# Shaping a minibinder against a MarR family regulator

The starting design is a 70-residue helical minibinder, and the modelling cannot settle on how it sits against its target, a MarR family transcriptional regulator from Pseudomonadota. Every structure and binding outcome here comes from computation rather than experiment.

Target sequence: MEQQSSFSPTEQRLAVTAEHYPAFPAHKALLSRLIRHVQKAIQDQANASLRQWDLALPEYNALMMLYGTPDRKLTASALADAAGEKSANVTRLTNGLVARGLIARADGGSDRRVVYLSLTAEGIRTLESLLPAMSALVLQQTSRLEADEHAELERLLKKVLAGIEA

Starting binder: MSNQEAYEVFTEAVAQVFTRYSHSGELNDEELAKIAEKNTGVARQAFGDEKAEEFKAIMDALLALLKAQR

Backbone model:
């Protein structure tokens, strides 16, 4: 069942803001708020799908980071860096994945302070069984875009990102 | 890509996972059935009730076929 846009209340609030504070860049702010709204909608769909496998999005991301390496293996510090997460959060996250048998932990041999994380056979099978679902979400989320619109949106989002990172 | 095309890609990919892991013996019939159930839930979220029921019927038929081959 289609619903009217969930973004309309934000548009109304931005219009009222501009009435109260005319110098506010409401048109530019609209774009920023739309990007965040789309990100939230994408994230919510991903989490809803991942609940079928009793996974949260951070856990899925950790599994994907391991899967995206040749040996399906990363140091705990590299995983934390890639995830943009604090070490304590990564430790709690990976403890849960180890307890479920989806990843394994090993020391670094000569440097016992280095911890390696790797996908187990069960982790690989779990991930590969859910990847069609996650791929389908991505395809569905962009299904309303023609090929040229997709390319232009990608270009424009990268342009916004470049401005932020400059 | 249309919703119909995305549904077809999804269905084919799950079927390939089924066939691969059934042939390798890494997943038994109960485990394959659970994966089909989970992916039916995803199909419902992504493509709606009608597509989810179609998907379920396809996976039930595939699982029966794979069972019969043993």
């Amino acid at each position: 069942m289609e619903q009217q846009s969930s973004f309309s209340p934000t548009e109304q609030r931005l219009a009222v803001t501009a009435e109260h504070y005319p110098a506010f860049p409401a048109h530019k702010a609209l774009l920023s708020r739309l990007i965040r709204h789309v990100q939230k909608a994408i994230q919510d769909q991903a989490n809803a799908s991942l609940r079928q496998w009793d996974l949260a999005l951070p856990e899925y991301n950790a599994l994907m980071m391991l899967y995206g390496t040749p040996d399906r293996k990363l140091t705990a510090s590299a995983l934390a860096d890639a995830a943009g997460e604090k070490s304590a959060n990564v430790t709690r996250l990976t403890n849960g994945l180890v307890a479920r048998g989806l990843i394994a932990r090993a020391d670094g041999g000569s440097d016992r302070r280095v911890v390696y994380l790797s996908l187990t056979a069960e982790g690989i099978r779990t991930l590969e069984s859910l990847l069609p679902a996650m791929s389908a979400l991505v395809l569905q989320q962009t299904s309303r875009l023609e090929a040229d619109e997709h390319a232009e949106l990608e270009r424009l989002l990268k342009k916004v990102l470049a401005g932020i990172e400059a | 890509m249309s919703n119909q095309e995305a549904y077809e890609v999804f269905t084919e990919a799950v079927a390939q996972v089924f066939t691969r892991y059934s042939h390798s013996g890494e997943l038994n019939d109960e485990e394959l059935a659970k994966i089909a159930e989970k992916n039916t839930g995803v199909a419902r979220q992504a493509f709606g009730d009608e597509k989810a029921e179609e998907f379920k019927a396809i996976m039930d038929a595939l699982l029966a076929l794979l069972k019969a081959q043993r």

Each step mutates the template, meaning the best binder so far, and is judged against it.

## Step 1: Ala13→Gln

Ala13 lies in the binder's first helix, and without a reliable pose its contacts are unknown. The predicted verdict on Ala13→Gln is improved binding, and the variant becomes the template. Gln13 rests against target Pro132 in a now well-defined complex, suggesting that its longer reach helps seat the helix.

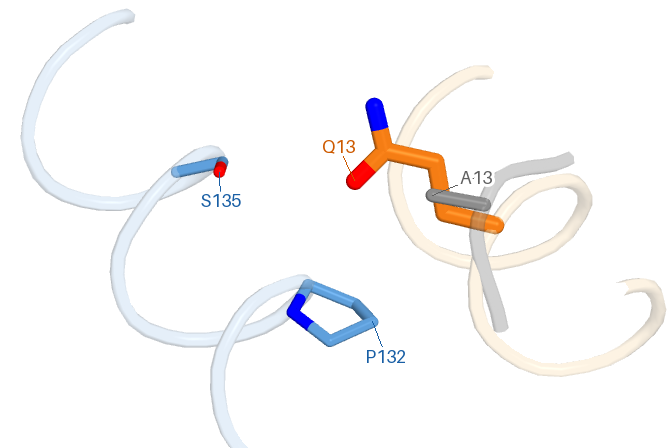
Ala13→Gln, with the old side chain in gray, the new one in orange, and target Pro132 and Ser135 in blue. The close-ups each come from a single predicted structure, whose polar contacts are dashed; only those that persist from model to model count as bonds in the text.

## Step 2: Arg20→Trp

Arg20, further along helix 1, forms a salt bridge with target Glu128. For the Arg20→Trp variant, predicted binding deteriorates, so arginine stays. The binder can no longer be placed reliably, perhaps because a bulky, neutral ring cannot replace the charge pairing.

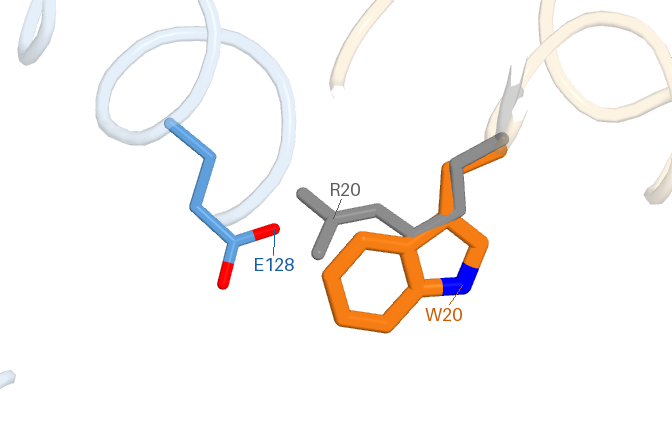
Arg20→Trp beside target Glu128.

## Step 3: Tyr21→Leu

Tyr21 in helix 1 lies against target Arg125 and hydrogen-bonds to target Glu128. Modelling suggests that, upon Tyr21→Leu, the binder loses a great deal of affinity, and the template stands. Again no dependable pose emerges. Leucine lacks both the flat ring and the hydroxyl, and either loss could matter.

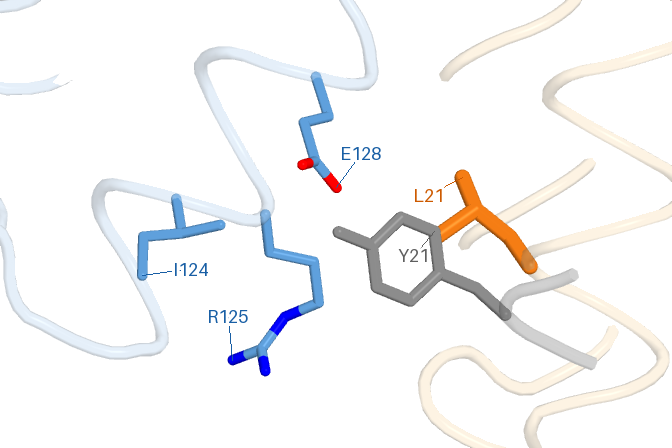
Tyr21→Leu with target Ile124, Arg125 and Glu128.

## Step 4: Val42→Leu

Val42, in the binder's second helix, touches target Gln52 and Ala133. After Val42→Leu, the binder is expected to hold on more loosely than the template does, so valine stays. The pose becomes uncertain, possibly because the space between these target residues is too tight for a longer side chain.

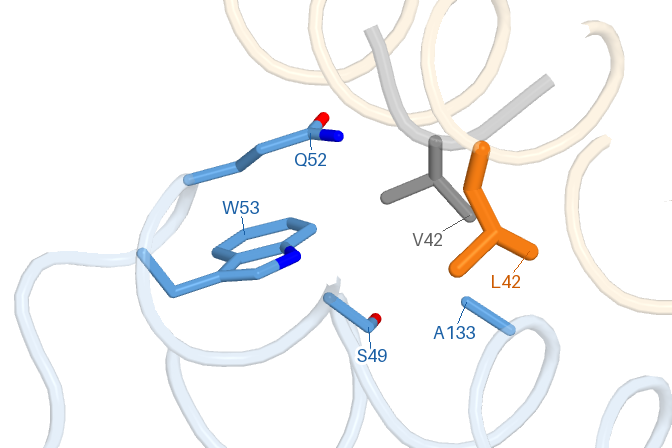
Val42→Leu with target Ser49, Gln52, Trp53 and Ala133.

## Step 5: Ala46→Met

Ala46 in helix 2 hydrogen-bonds through its backbone to target Gln140. Put simply, Ala46→Met is predicted to make the binder stick much more tightly, and it enters the template. Met46 nestles against target Ala136 and Leu137, while binder Gln13 gains a hydrogen bond to target Ser135. The flexible, nonpolar chain probably covers a hydrophobic patch beyond alanine's reach.

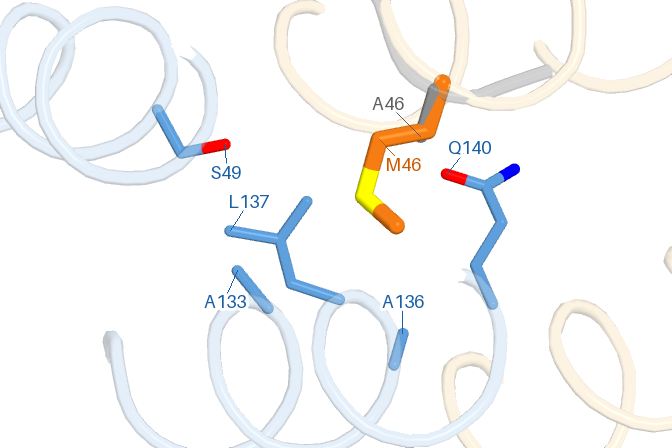
Ala46→Met with target Ala136, Leu137 and Gln140.

## Step 6: Val14→Gly

Val14 in helix 1 presses on target Pro132. The computed verdict on Val14→Gly is improved binding, and glycine is carried forward. It only grazes the proline, but binder Ser2, Ala6 and Val17 now meet target Ser143, Ala136 and Ser129, respectively. Glycine usually destabilizes helices, yet in this template losing the side chain may let the helix settle differently.

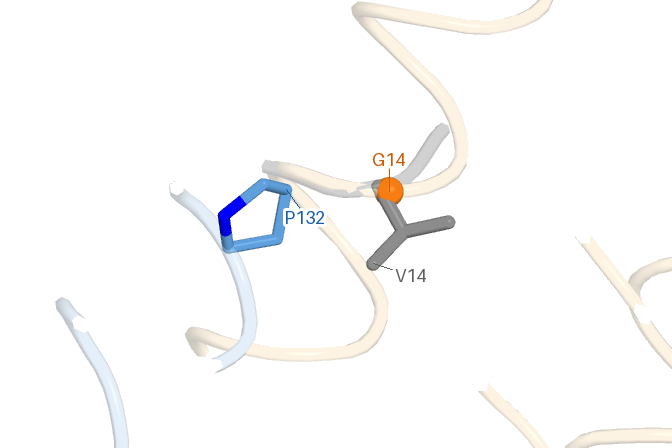
Val14→Gly beside target Pro132.

## Step 7: Val17→Ala

Val17 in helix 1 contacts target Glu128 and Ser129. For the Val17→Ala variant, predicted binding deteriorates sharply, and the template is unchanged. Alanine keeps only a faint contact with Glu128, so this position seems to need enough bulk to span the gap to the target.

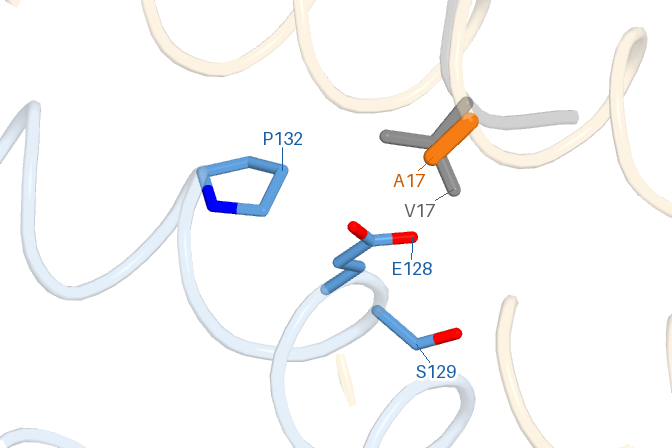
Val17→Ala with target Glu128, Ser129 and Pro132.

## Step 8: Phe18→Ile

Phe18 in helix 1 has no persistent target contact. Modelling suggests that, upon Phe18→Ile, the binder roughly retains its affinity, and the template keeps phenylalanine. Isoleucine also stays off the interface, which may explain the tolerance. Binder Val17 reaches target Pro132 and binder Lys38 forms a salt bridge with target Asp54, without evident benefit.

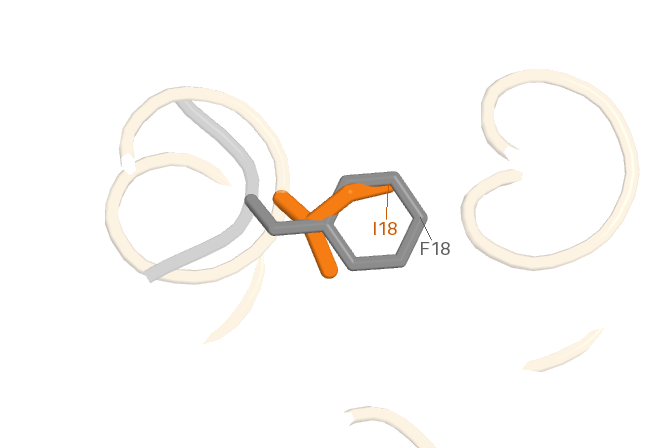
Phe18→Ile, with no target residue near enough to draw.

## Step 9: Glu26→Asp + Ile35→Tyr

Glu26, in a binder loop, leans on target Arg125, and Ile35 in helix 2 touches target Trp53 and Ser129. After both mutations, the binder is expected to hold on more loosely, and neither is kept. Tyr35 preserves those contacts and adds hydrogen bonds to target Glu122 and Thr126, but Asp26 scarcely reaches Arg125. The cost could lie in the shorter acid or in accommodating the ring.

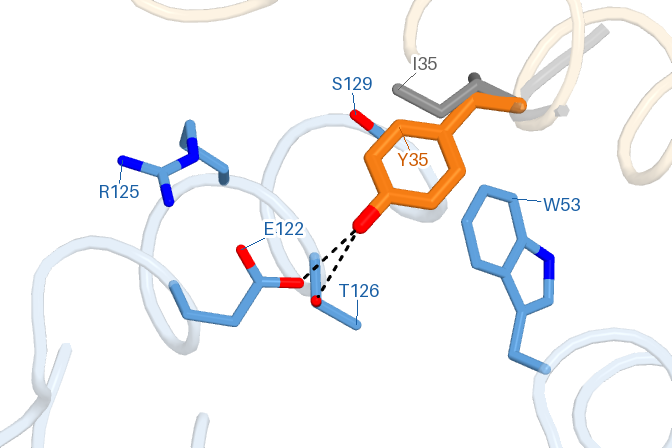
Ile35→Tyr with target Trp53, Glu122, Thr126 and Ser129.

## Step 10: Ser2→Gln + Ala6→Trp

Ser2, near the binder's N-terminus, touches and hydrogen-bonds to target Ser143, while Ala6 in helix 1 meets target Ala136. This pair is predicted to make the binder stick less tightly, and is dropped. Gln2 merely brushes target Ser143 and Arg144. Trp6 spreads over target Leu139, Gln140 and Ser143, but binder Phe10 loses target Ala136. The large ring may prop the helix away, although the missing hydrogen bond could also contribute.

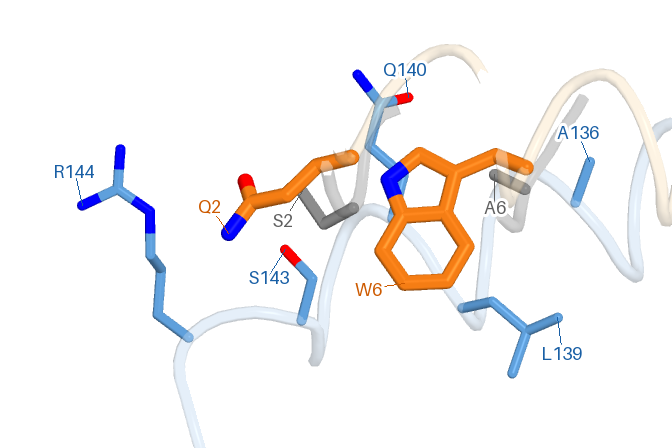
Ser2→Gln + Ala6→Trp with target Ala136, Leu139, Gln140, Ser143 and Arg144.

## Step 11: Leu27→Arg + Lys38→Arg

Loop residue Leu27 lies against target Arg125, and Lys38 in helix 2 against target Trp53. The predicted verdict on this pair is greatly reduced binding, so the template stands. Arg38 touches target Gln52 and Trp53 and hydrogen-bonds to the Gln52 backbone, but binder Ile35 loses its packing with Trp53, and binder Asn39 its hydrogen bond there. Arg27 makes no lasting contact, perhaps repelled by Arg125. Either mutation could be responsible.

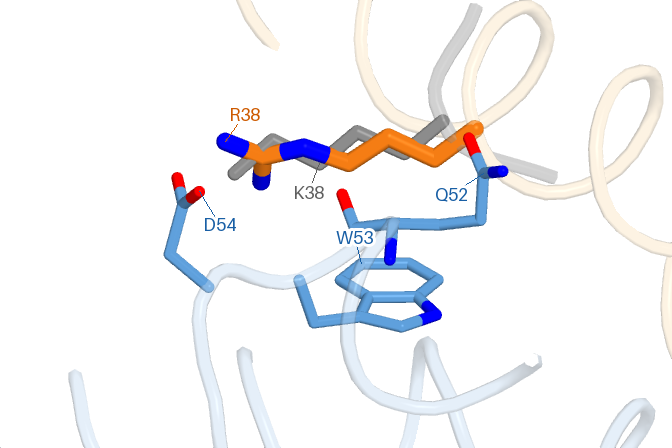
Lys38→Arg with target Gln52, Trp53 and Asp54.

## Step 12: Gln13→Ile

Gln13 touches target Pro132 and hydrogen-bonds to target Ser135. For the Gln13→Ile variant, modelled binding deteriorates severely, so glutamine stays. Isoleucine contacts target Leu131 and Pro132 but cannot form that bond, and some contacts with target Ser129 and Trp53 vanish elsewhere. Given the earlier gain over alanine, glutamine's polar tip probably helps align the binder.

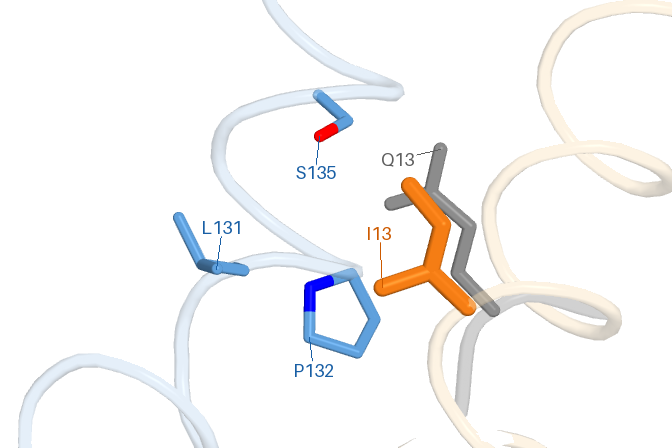
Gln13→Ile with target Leu131, Pro132 and Ser135.

## Step 13: Leu27→Lys

Leu27, the loop partner of target Arg125, now changes alone. Modelling suggests that, upon Leu27→Lys, the binder loses much of its affinity, and leucine is retained. Like arginine before it, lysine finds no stable contact. Both results fit the idea that a positive charge is unwelcome beside Arg125, whose aliphatic stem suits a nonpolar neighbor.

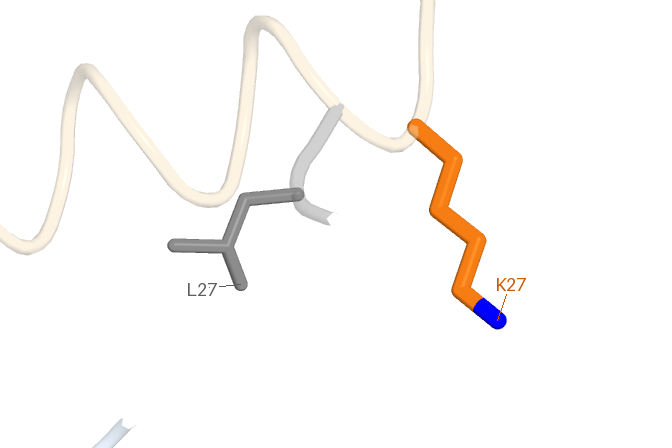
Leu27→Lys, with the old binder laid onto the new pose and no target residue near enough to draw.

## Step 14: Phe10→Gly

Phe10 in helix 1 covers target Pro132, Ala133 and Ala136. After Phe10→Gly, the binder is expected to grip more loosely than the template, which is kept. Gly10 hardly reaches this patch, and contacts near the binder's N-terminus shift toward target Leu139 and Gln140. These apparently cannot make up for the nonpolar surface the ring buries.

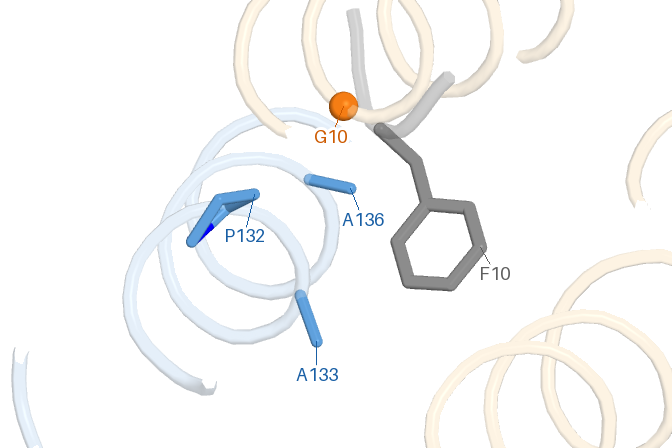
Phe10→Gly with target Pro132, Ala133 and Ala136.

## Step 15: Met46→Gln + Phe47→Gln

In helix 2, Met46 rests on target Ala136 and Leu137, while Phe47 skims target Ala136 and Gln140. Put simply, two glutamines here are predicted to make the binder stick far less tightly, and neither is adopted. Gln46 trades its packing for hydrogen bonds to target Ser49 and the Ala133 backbone, and Gln47 only grazes Gln140. Lost hydrophobic contact is a plausible cause, though removing Phe47 might also unsettle the binder's fold.

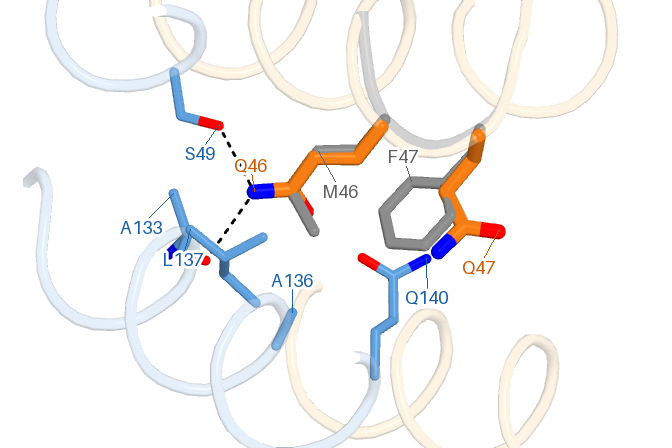
Met46→Gln + Phe47→Gln with target Ser49, Ala133, Ala136, Leu137 and Gln140.

## Step 16: Phe10→Ile + Phe47→Met

Phe10 spans target Pro132, Ala133 and Ala136, whereas Phe47 lightly touches target Ala136 and Gln140. The computed verdict on replacing both is much weaker binding, leaving the template as it is. Ile10 keeps the same partners and Met47 brushes Gln140. Elsewhere some contacts form, while others with target Trp53, Ser129 and Ser143 break. The contacts do not clearly explain so large a loss, or show which mutation causes it.

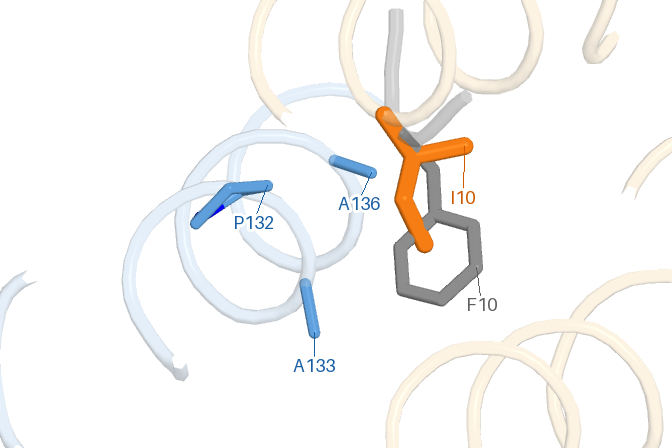
Phe10→Ile with target Pro132, Ala133 and Ala136.

## Step 17: Met46→Phe

Met46, seated on target Ala136 and Leu137, is now mutated by itself. For the Met46→Phe variant, predicted binding falls steeply, so methionine stays. The ring touches target Ser49, Leu137 and Gln140, while binder Ser2, Ala6 and Val17 lose the contacts gained in step 6. Hydrophobicity alone seems insufficient, since a rigid ring may shift the binder where methionine can bend to fit.

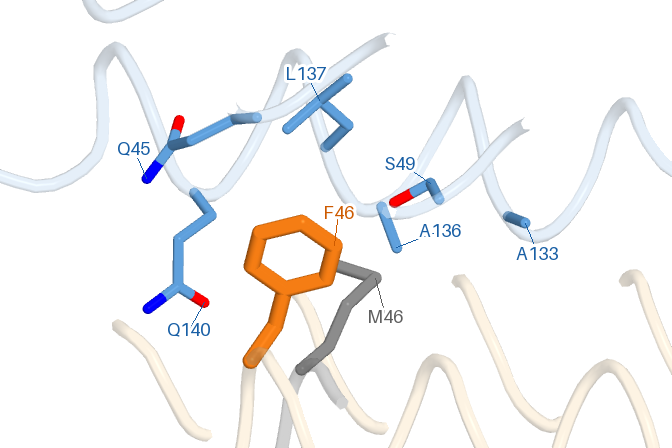
Met46→Phe with target Ser49, Ala136, Leu137 and Gln140.

## Step 18: Val17→Tyr + Gln45→Leu

Val17 contacts target Glu128 and Ser129, and binder Gln45 in helix 2 hydrogen-bonds to target Ser49. Modelling suggests that, with both mutations, the binder gains affinity, and they join the template. Tyr17 keeps valine's partners and adds a hydrogen bond to the backbone of target Arg125, while Leu45 meets target Ala48. Binder Met1 gains target Leu139 and Ser143, though some contacts with target Trp53 are lost. The benefit may come from tyrosine's reach, leucine's nonpolar contact, or both.

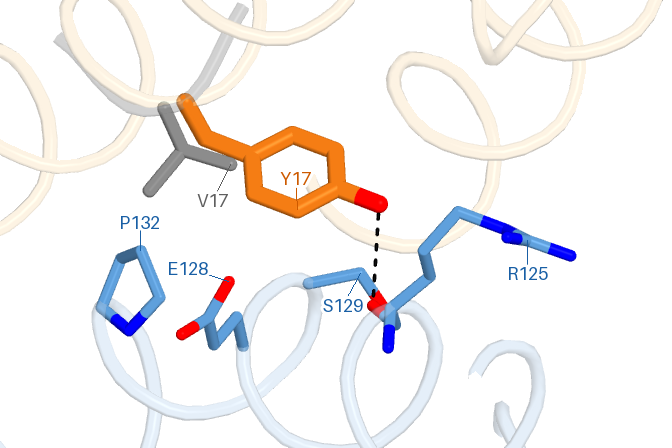
Val17→Tyr with target Arg125, Glu128, Ser129 and Pro132.

## Step 19: Gly14→Val

Gly14 makes only glancing contact with target Pro132. After Gly14→Val, the binder is expected to hold on about as tightly as the template does, and glycine remains. Valine restores the packing against the proline and binder Glu26 leans on target Arg125, but binder Ala6 loses target Ala136. Glycine's earlier advantage therefore seems to depend on the surrounding sequence.

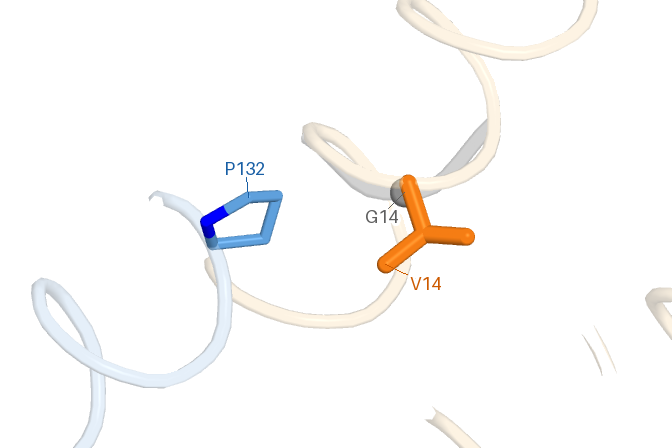
Gly14→Val beside target Pro132.

## The resulting design and what the target wants

The best design overall comes from step 18 and carries Ala13→Gln + Val14→Gly + Val17→Tyr + Gln45→Leu + Ala46→Met. It is predicted to bind far better than the start, with a confidently modelled interface.

Final binder: MSNQEAYEVFTEQGAQYFTRYSHSGELNDEELAKIAEKNTGVARLMFGDEKAEEFKAIMDALLALLKAQR

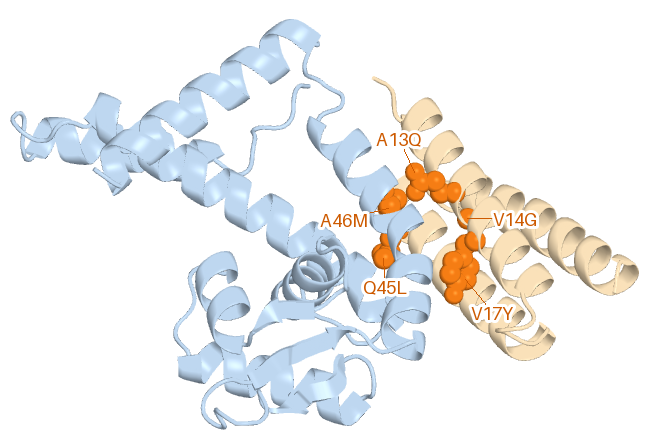
The final complex, with the target in pale blue, the binder in pale orange, and side chains that differ from the start as orange spheres.

Along binder helix 1, the predictions favor a large nonpolar residue, Phe10, over target Pro132, Ala133 and Ala136, and a hydrogen-bonding Gln13 beside target Ser135. Binder position 17 needs more bulk than alanine, with tyrosine doing well in combination with Leu45. Binder positions 14 and 18 appear more tolerant.

Around target Arg125 and Glu128, the placement of charge seems to matter. The favored binder pairs Arg20 with the glutamate, bridges both residues with Tyr21, and keeps a nonpolar Leu27 against the arginine. On helix 2, it offers a compact Val42, along with a flexible, hydrophobic Met46 for target Ala136 and Leu137.

The predictions argue against a positive charge at binder position 27, leucine at 42, phenylalanine at 46, and removing the polar groups at 13, 20 or 21. They also caution against adding contacts at one position at the expense of established ones elsewhere.